User: What is the target?

Reply: It is a TusA-related sulfurtransferase from Bacillota, or possibly one domain of that protein. The site spans a helix, neighbouring strands and loops, and a stretch near the N-terminus.

User: The binder is an antibody Fv, with its heavy chain (HC) and light chain (LC) each numbered sequentially.

Target: MNQNIKIARTLDLQGEACPYPPIYTIEELNDMEPGEVLEVIVDHPPSLTNVPEEVVRNGHTVLGEPVRNGAVFHLYFQVAEK

Starting design: VH: EVQLVESGGGLVQPGGSLRLSCAASGFDIEYTSMSWVRQAPGKGLEWVSVIRFDGSTYYADSVKGRFTISRHNSKNTLYLQMNSLRAEDTAVYYCARIEFSSAVWGQGTTVTVSS VL: DIVMTQSPSFLSASVGDRVTITCRASQGINNVLAWYQQKPGKAPKLLIYAASNLQSGVPSRFSGSGSGTEFTLTISSLQPEDFATYYCQQLTYNPPYTFGQGTKLEIK

Backbone model:
Amino acid sequence: MNQNIKIARTLDLQGEACPYPPIYTIEELNDMEPGEVLEVIVDHPPSLTNVPEEVVRNGHTVLGEPVRNGAVFHLYFQVAEK
Amino acid sequence: EVQLVESGGGLVQPGGSLRLSCAASGFDIEYTSMSWVRQAPGKGLEWVSVIRFDGSTYYADSVKGRFTISRHNSKNTLYLQMNSLRAEDTAVYYCARIEFSSAVWGQGTTVTVSS
Amino acid sequence: DIVMTQSPSFLSASVGDRVTITCRASQGINNVLAWYQQKPGKAPKLLIYAASNLQSGVPSRFSGSGSGTEFTLTISSLQPEDFATYYCQQLTYNPPYTFGQGTKLEIK
Repeated sequence: MNQNIKIARTLDLQGEACPYPPIYTIEELNDMEPGEVLEVIVDHPPSLTNVPEEVVRNGHTVLGEPVRNGAVFHLYFQVAEK
Repeated sequence: EVQLVESGGGLVQPGGSLRLSCAASGFDIEYTSMSWVRQAPGKGLEWVSVIRFDGSTYYADSVKGRFTISRHNSKNTLYLQMNSLRAEDTAVYYCARIEFSSAVWGQGTTVTVSS
Repeated sequence: DIVMTQSPSFLSASVGDRVTITCRASQGINNVLAWYQQKPGKAPKLLIYAASNLQSGVPSRFSGSGSGTEFTLTISSLQPEDFATYYCQQLTYNPPYTFGQGTKLEIK
């Protein structure tokens, strides 16, 4: 659909529940380069709130609202510069 | 195909009430952030309200306390209950689903508040 | 609330001109900014998301740039069908998701 954004990594967290999705998401972001985009896939509704909150707390950018695809949700985050 | 269709607009007197509906098709409204945006005649876009994926609701200061956003998941329908209407609420009201890389807008429904 | 201020509010230009519209946020919004085009009687159409990413189906003469508090929308060679009003919208994590006041572009 949109050709100008490259997803650098996809982290599949289906089946994971609190407290792990935020933890795993931050671990992945910490291993990525500034400006790169992480797609995170979750199926646990509390993760829709908890993951973005932790991402913001760690200084990274939330790219828009969660995207629902059936029972699964896609979250998009951009690694902060410097 | 994803579509949003607003309805319920009309002419109402100041102090009156009106309920707008937005029927969604092609996706589930539950756990999806949905917004109302309005545009007064000849004016710009004004964000009015959102009901977020988690059910939390937010309102522009200009409508806070008078408007209530809600959704009925099994009907796949978003609502805007507008109470204590004022002349300055006269506008075309759009519902919208705004996501990471897309935005879906309805056609709008017109609300006119006049004596 | 984050106030979005567009400039200019009104712009007149000729076919073929390069046009730049700016949007300034009252506080940092990183790159979480969208640009819309709206023609009379129609709903807005998304042109640019995340400040610089062109939406599918939008002509390549449109581009966006900026981060933090200053953003631009550029039309590299203005076409007759580009007559419209343009809005920026910030979409930072916490609502409200405020719009700029709009820039009306008229073709000479």

How do they fit together?

Reply: All structures and binding effects here are computed, and none is measured. HC Asp28 and Arg52 form salt bridges with target Arg68 and Glu65, respectively, while HC Tyr31, Phe53 and Phe100 and LC Tyr93 cover largely hydrophobic patches. Each step is compared with the template, the top-ranked design at that point.

User: What does HC Phe53Gln do in CDR-H2?

Reply: It ranks worse, so the starting design remains the template. The phenylalanine lies against target Leu48, Thr49 and Pro66. A polar amide may suit that surface poorly, but the variant has no reliable pose in which to check this.

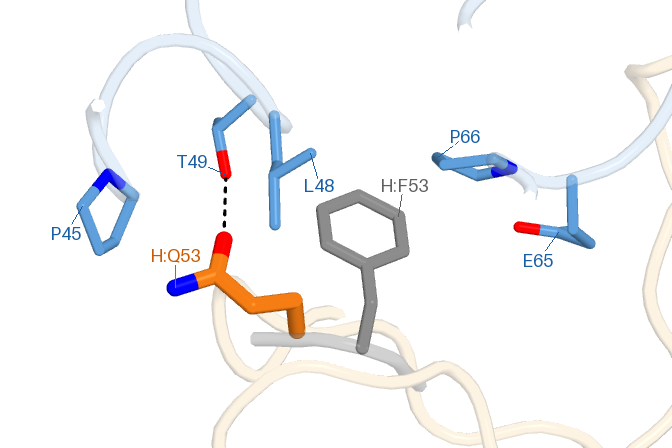
HC Phe53Gln near target Leu48, Thr49 and Pro66, with the old side chain gray, the new one orange and target residues blue. Dashes in these pictures mark polar contacts in a single prediction; the discussion ignores those that don't recur across predictions.

User: And HC Thr32Gly, in CDR-H1?

Reply: The variant is predicted to bind more weakly and is dropped. The threonine only grazes target Arg68, and the glycine version cannot be placed with confidence. Glycine might loosen the loop, since so slight a contact explains little.

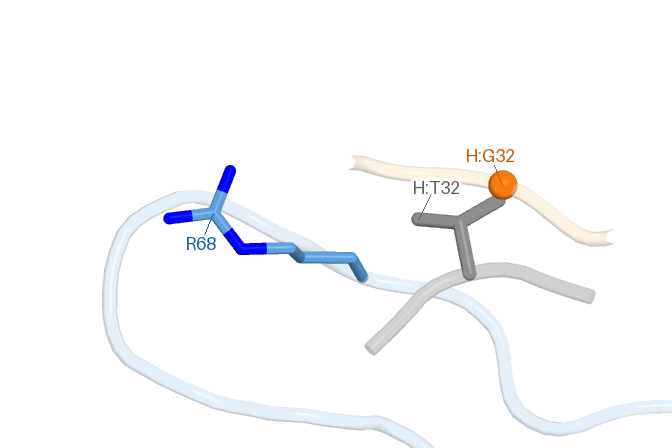
HC Thr32Gly beside target Arg68.

User: What about the framework mutation LC Tyr49Leu?

Reply: It ranks about the same, and the template stays. The tyrosine brushes target Ile5, whereas leucine makes no consistent contact. HC Asp54 also loses its hydrogen bond to target Thr49, so neither interaction seems decisive here.

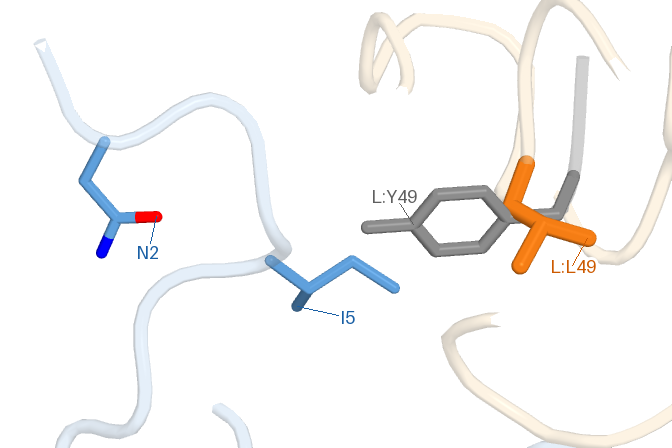
LC Tyr49Leu with target Asn2 and Ile5.

User: How does LC Asn53Ser fare in CDR-L2?

Reply: It is predicted to bind more tightly and becomes the template. Asparagine rests against target Asn4 and Ile5, while serine keeps the Asn4 contact and hydrogen-bonds to the Ile5 backbone. LC Ser52 gains a hydrogen bond to the target Gln3 backbone, the LC Leu54 backbone gains one to target Asn4, and LC Val32 meets target Leu63. The shorter side chain probably lets the loop settle along the target's N-terminal stretch.

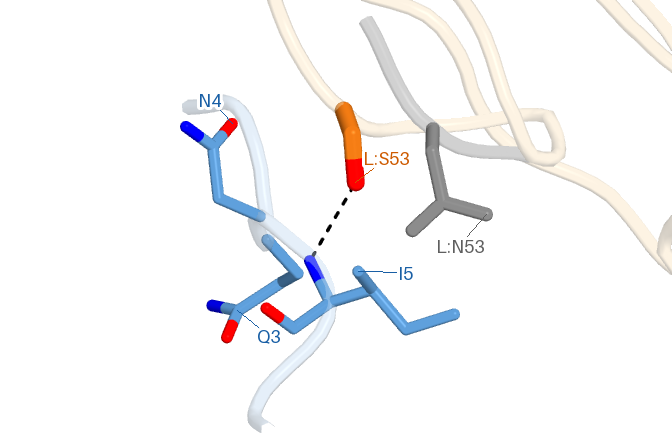
LC Asn53Ser alongside target Gln3, Asn4 and Ile5.

User: What happens with HC Ser33Ala in CDR-H1?

Reply: This step ranks worse, and serine stays. Alanine still touches target Glu65 but has no hydroxyl to hydrogen-bond with it, which plausibly leaves the carboxylate less well satisfied. HC Asp54, LC Val32 and LC Ser52 lose contacts too.

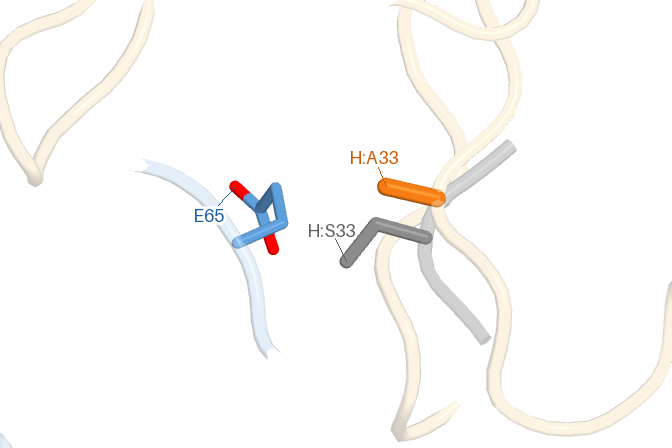
HC Ser33Ala next to target Glu65.

User: And HC Tyr31Leu, in the same loop?

Reply: Predicted binding is weaker, so it is set aside. Tyrosine covers target Pro45, Leu48 and Phe73, while leucine reaches only Pro45 and Phe73. Other contacts go as well, including HC Asp28's packing against target Arg68. A broad ring seems to fit this hydrophobic patch better than a branched chain.

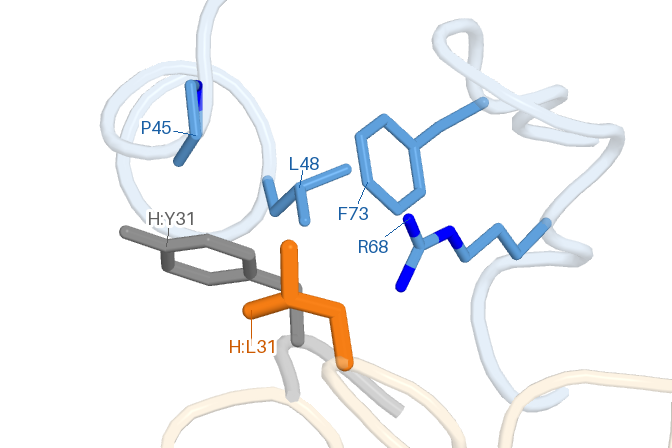
HC Tyr31Leu among target Pro45, Leu48, Arg68 and Phe73.

User: What does HC Phe53Leu give?

Reply: It ranks far worse and is not kept. In the template, phenylalanine contacts target Leu48 and Pro66, but with leucine the pose becomes uncertain. Hydrophobicity alone is apparently not enough here, and shape may matter.

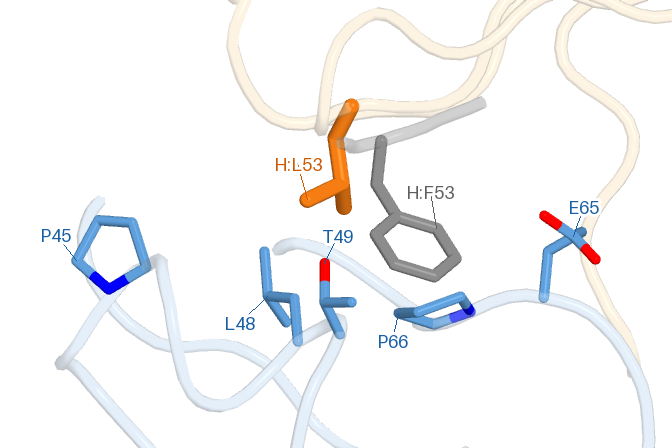
HC Phe53Leu laid onto the earlier design's pose, near target Leu48, Thr49 and Pro66.

User: How about LC Ser53His?

Reply: The histidine variant is predicted to bind more weakly, so serine remains. Histidine touches target Ile5 and hydrogen-bonds to the target Gln3 backbone, while LC Tyr49 takes over the bond to the Ile5 backbone. However, the contacts that LC Val32, Ser52 and Leu54 gain with serine all disappear. The larger ring likely disturbs the loop's close fit.

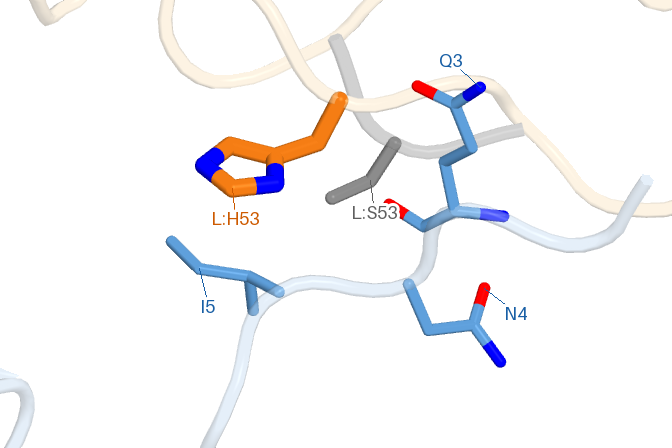
LC Ser53His with target Gln3, Asn4 and Ile5.

User: What comes of HC Ser101Asn in CDR-H3?

Reply: It ranks better and is carried forward. Serine has no lasting contact with the target, whereas the longer asparagine just reaches target Val67 and Tyr76. HC Glu99 also gains a hydrogen bond to the target Arg68 backbone, so the benefit may come indirectly, through the loop's positioning.

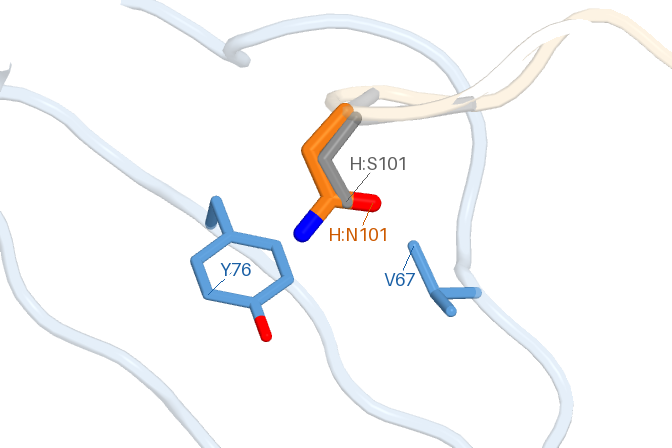
HC Ser101Asn near target Val67 and Tyr76.

User: And HC Asp54Trp, in CDR-H2?

Reply: Much weaker binding is predicted, and the template is unchanged. Aspartate lightly touches target Thr49 at this stage, and tryptophan yields no trustworthy pose. The bulky indole may not fit beside the target helix, or the loop may depend on aspartate for its turn.

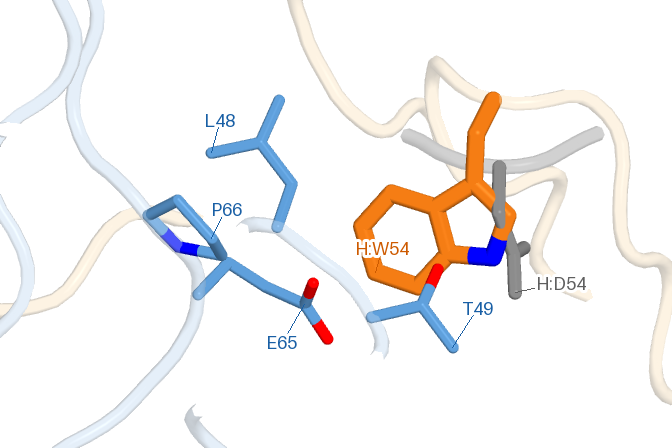
HC Asp54Trp near target Leu48, Thr49, Glu65 and Pro66.

User: What is the effect of HC Ile98Thr in CDR-H3?

Reply: It ranks far worse, so isoleucine stays. That residue only skims target Glu65, and the threonine variant has no dependable placement. The contacts don't explain a drop this large, though isoleucine may support the loop from within.

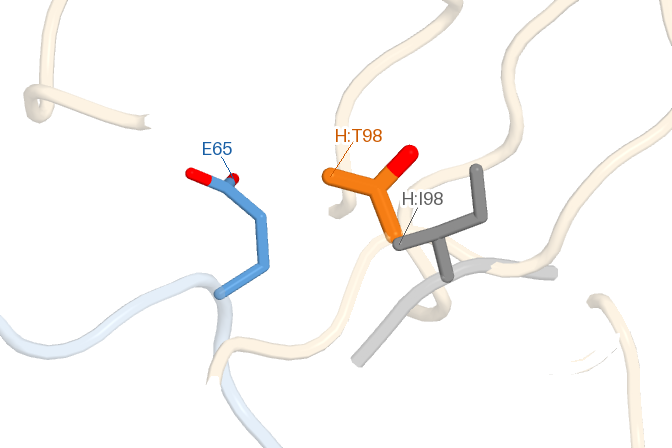
HC Ile98Thr beside target Glu65.

User: How does LC Asn31Ile do in CDR-L1?

Reply: The prediction is tighter binding, making this the new template. Asparagine hydrogen-bonds to target Gln78, whereas isoleucine leans on target Leu63. Neighbouring LC Asn30 picks up a bond to Gln78, so the design seems to add hydrophobic contact while keeping a partner for that amide. HC Thr32 loses its packing against target Arg68.

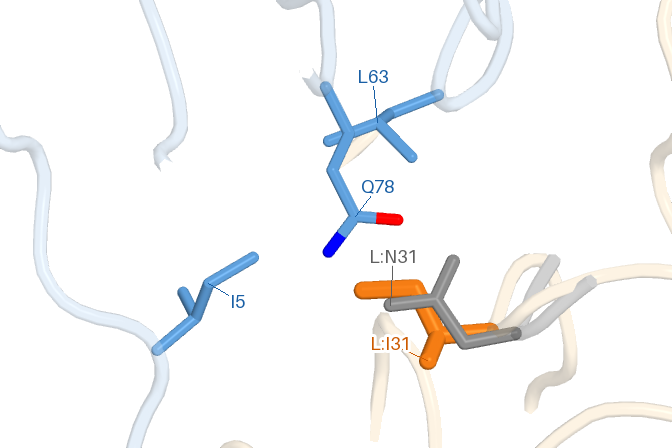
LC Asn31Ile with target Ile5, Leu63 and Gln78.

User: What about HC Ser33Trp + LC Val32Tyr + LC Ser53Ala?

Reply: Together they rank far worse, and none is kept. In the template, HC Ser33 hydrogen-bonds to target Glu65, LC Val32 touches target Leu63, and LC Ser53 bonds to the target Ile5 backbone. The variant's pose is unresolved. Crowding by the rings or loss of the serine hydroxyls could be responsible, but no single mutation can be blamed.

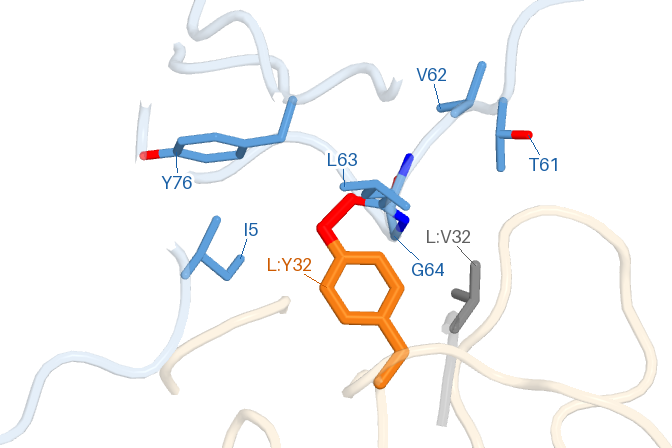
LC Val32Tyr near target Ile5, Thr61, Leu63 and Tyr76.

User: And HC Glu99Phe, in CDR-H3?

Reply: This one is predicted to bind far more weakly and is discarded. Glutamate touches target Val67 and hydrogen-bonds to the target Arg68 backbone. Phenylalanine spreads over target Pro66, Val67 and Arg68 but cannot make that bond, and HC Asp28 stops packing against Arg68. Wider contact apparently does not make up for losing an acidic, polar group near the arginine.

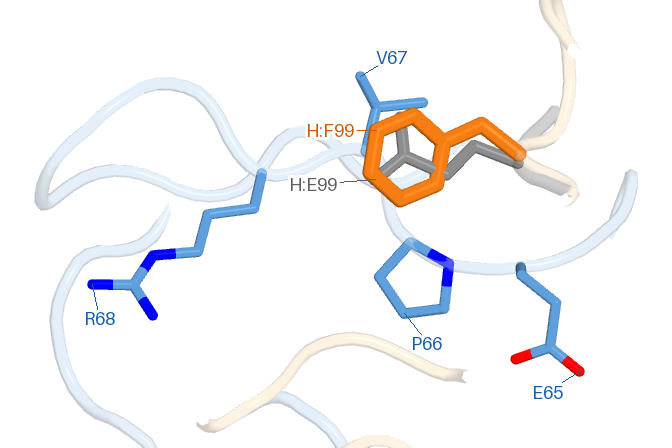
HC Glu99Phe along target Glu65, Pro66, Val67 and Arg68.

User: What does HC Phe53Gly + LC Ile31Val + LC Ala50Ser do?

Reply: The combination ranks better and becomes the template. At HC position 53, contact with target Leu48, Thr49 and Pro66 shrinks to a light touch on Leu48. LC Val31 only grazes target Leu63 and Gln78, while LC Ser50, in CDR-L2, sits more firmly against target Ile5 than alanine does.

Elsewhere, HC Thr32 regains its packing against target Arg68, HC Asp54 rests on target Thr49, and HC Phe100 reaches target Gly64. Less bulk may let the loops sit closer, though no mutation can be credited individually. The HC Phe53 ring is evidently dispensable in this combination.

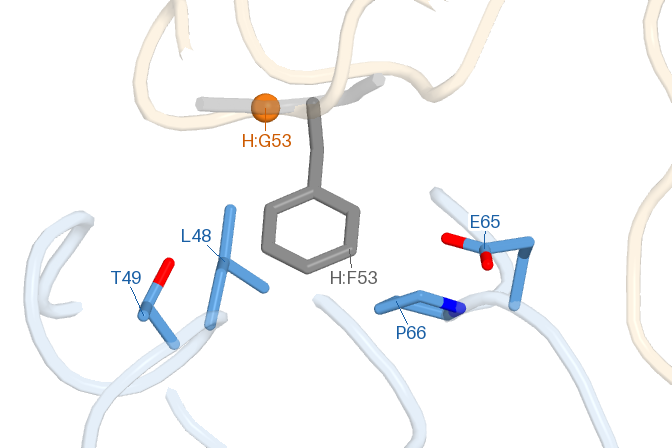
HC Phe53Gly near target Leu48, Thr49, Glu65 and Pro66.

User: How does HC Tyr31Val turn out?

Reply: It ranks worse, so tyrosine stays. Both residues touch target Pro45 and Phe73. HC Thr32 trades packing against target Arg68 for a hydrogen bond, and new backbone hydrogen bonds link HC Asp28 to target Arg68 and LC Gly64 to target Asn2. These contacts don't explain the decline, but valine, like leucine, may cover the patch less fully than tyrosine.

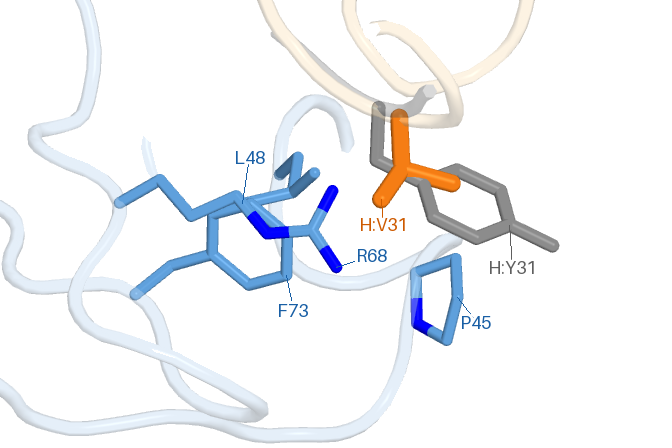
HC Tyr31Val among target Pro45, Leu48, Arg68 and Phe73.

User: Which design is best overall?

Reply: It is the one carrying HC Phe53Gly + HC Ser101Asn + LC Asn31Val + LC Ala50Ser + LC Asn53Ser relative to the start. It ranks far better than the starting design, and its interface is predicted with confidence.

Final design: VH: EVQLVESGGGLVQPGGSLRLSCAASGFDIEYTSMSWVRQAPGKGLEWVSVIRGDGSTYYADSVKGRFTISRHNSKNTLYLQMNSLRAEDTAVYYCARIEFNSAVWGQGTTVTVSS VL: DIVMTQSPSFLSASVGDRVTITCRASQGINVVLAWYQQKPGKAPKLLIYSASSLQSGVPSRFSGSGSGTEFTLTISSLQPEDFATYYCQQLTYNPPYTFGQGTKLEIK

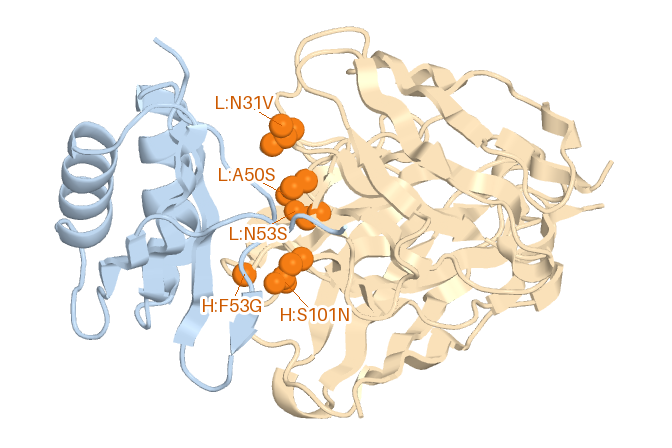
The final complex, with the target pale blue, the binder pale orange and side chains that differ from the start as orange spheres.

User: So what does this target want from a binder?

Reply: The predictions favor polar partners for its charged residues. Target Glu65 pairs with HC Arg52 and takes hydrogen bonds from HC Ser33 and LC Tyr97. Target Arg68 is met by HC Asp28, Thr32 and the Glu30 backbone, with acidic HC Glu99 nearby.

Aromatics cover the hydrophobic patches: HC Tyr31 on target Pro45 and Phe73, HC Phe100 on target Ile5, Leu63 and Tyr76, and LC Tyr93 on target Pro52, Val56 and Val62. Of these, only HC Tyr31 is tested by mutation.

The predictions also favor a small hydrogen-bonding serine at LC 53, a branched hydrophobic residue at LC 31 and asparagine at HC 101. Glycine at HC 53 and serine at LC 50 are supported only in combination with LC Val31.

They disfavor bulky rings at HC 54, HC 99 and LC 53, smaller aliphatic residues at HC 31, and glutamine or leucine at HC 53. Removing the HC Ser33 hydroxyl also costs predicted binding, as do HC Thr32Gly and HC Ile98Thr, even though those two residues have little contact with the target when mutated.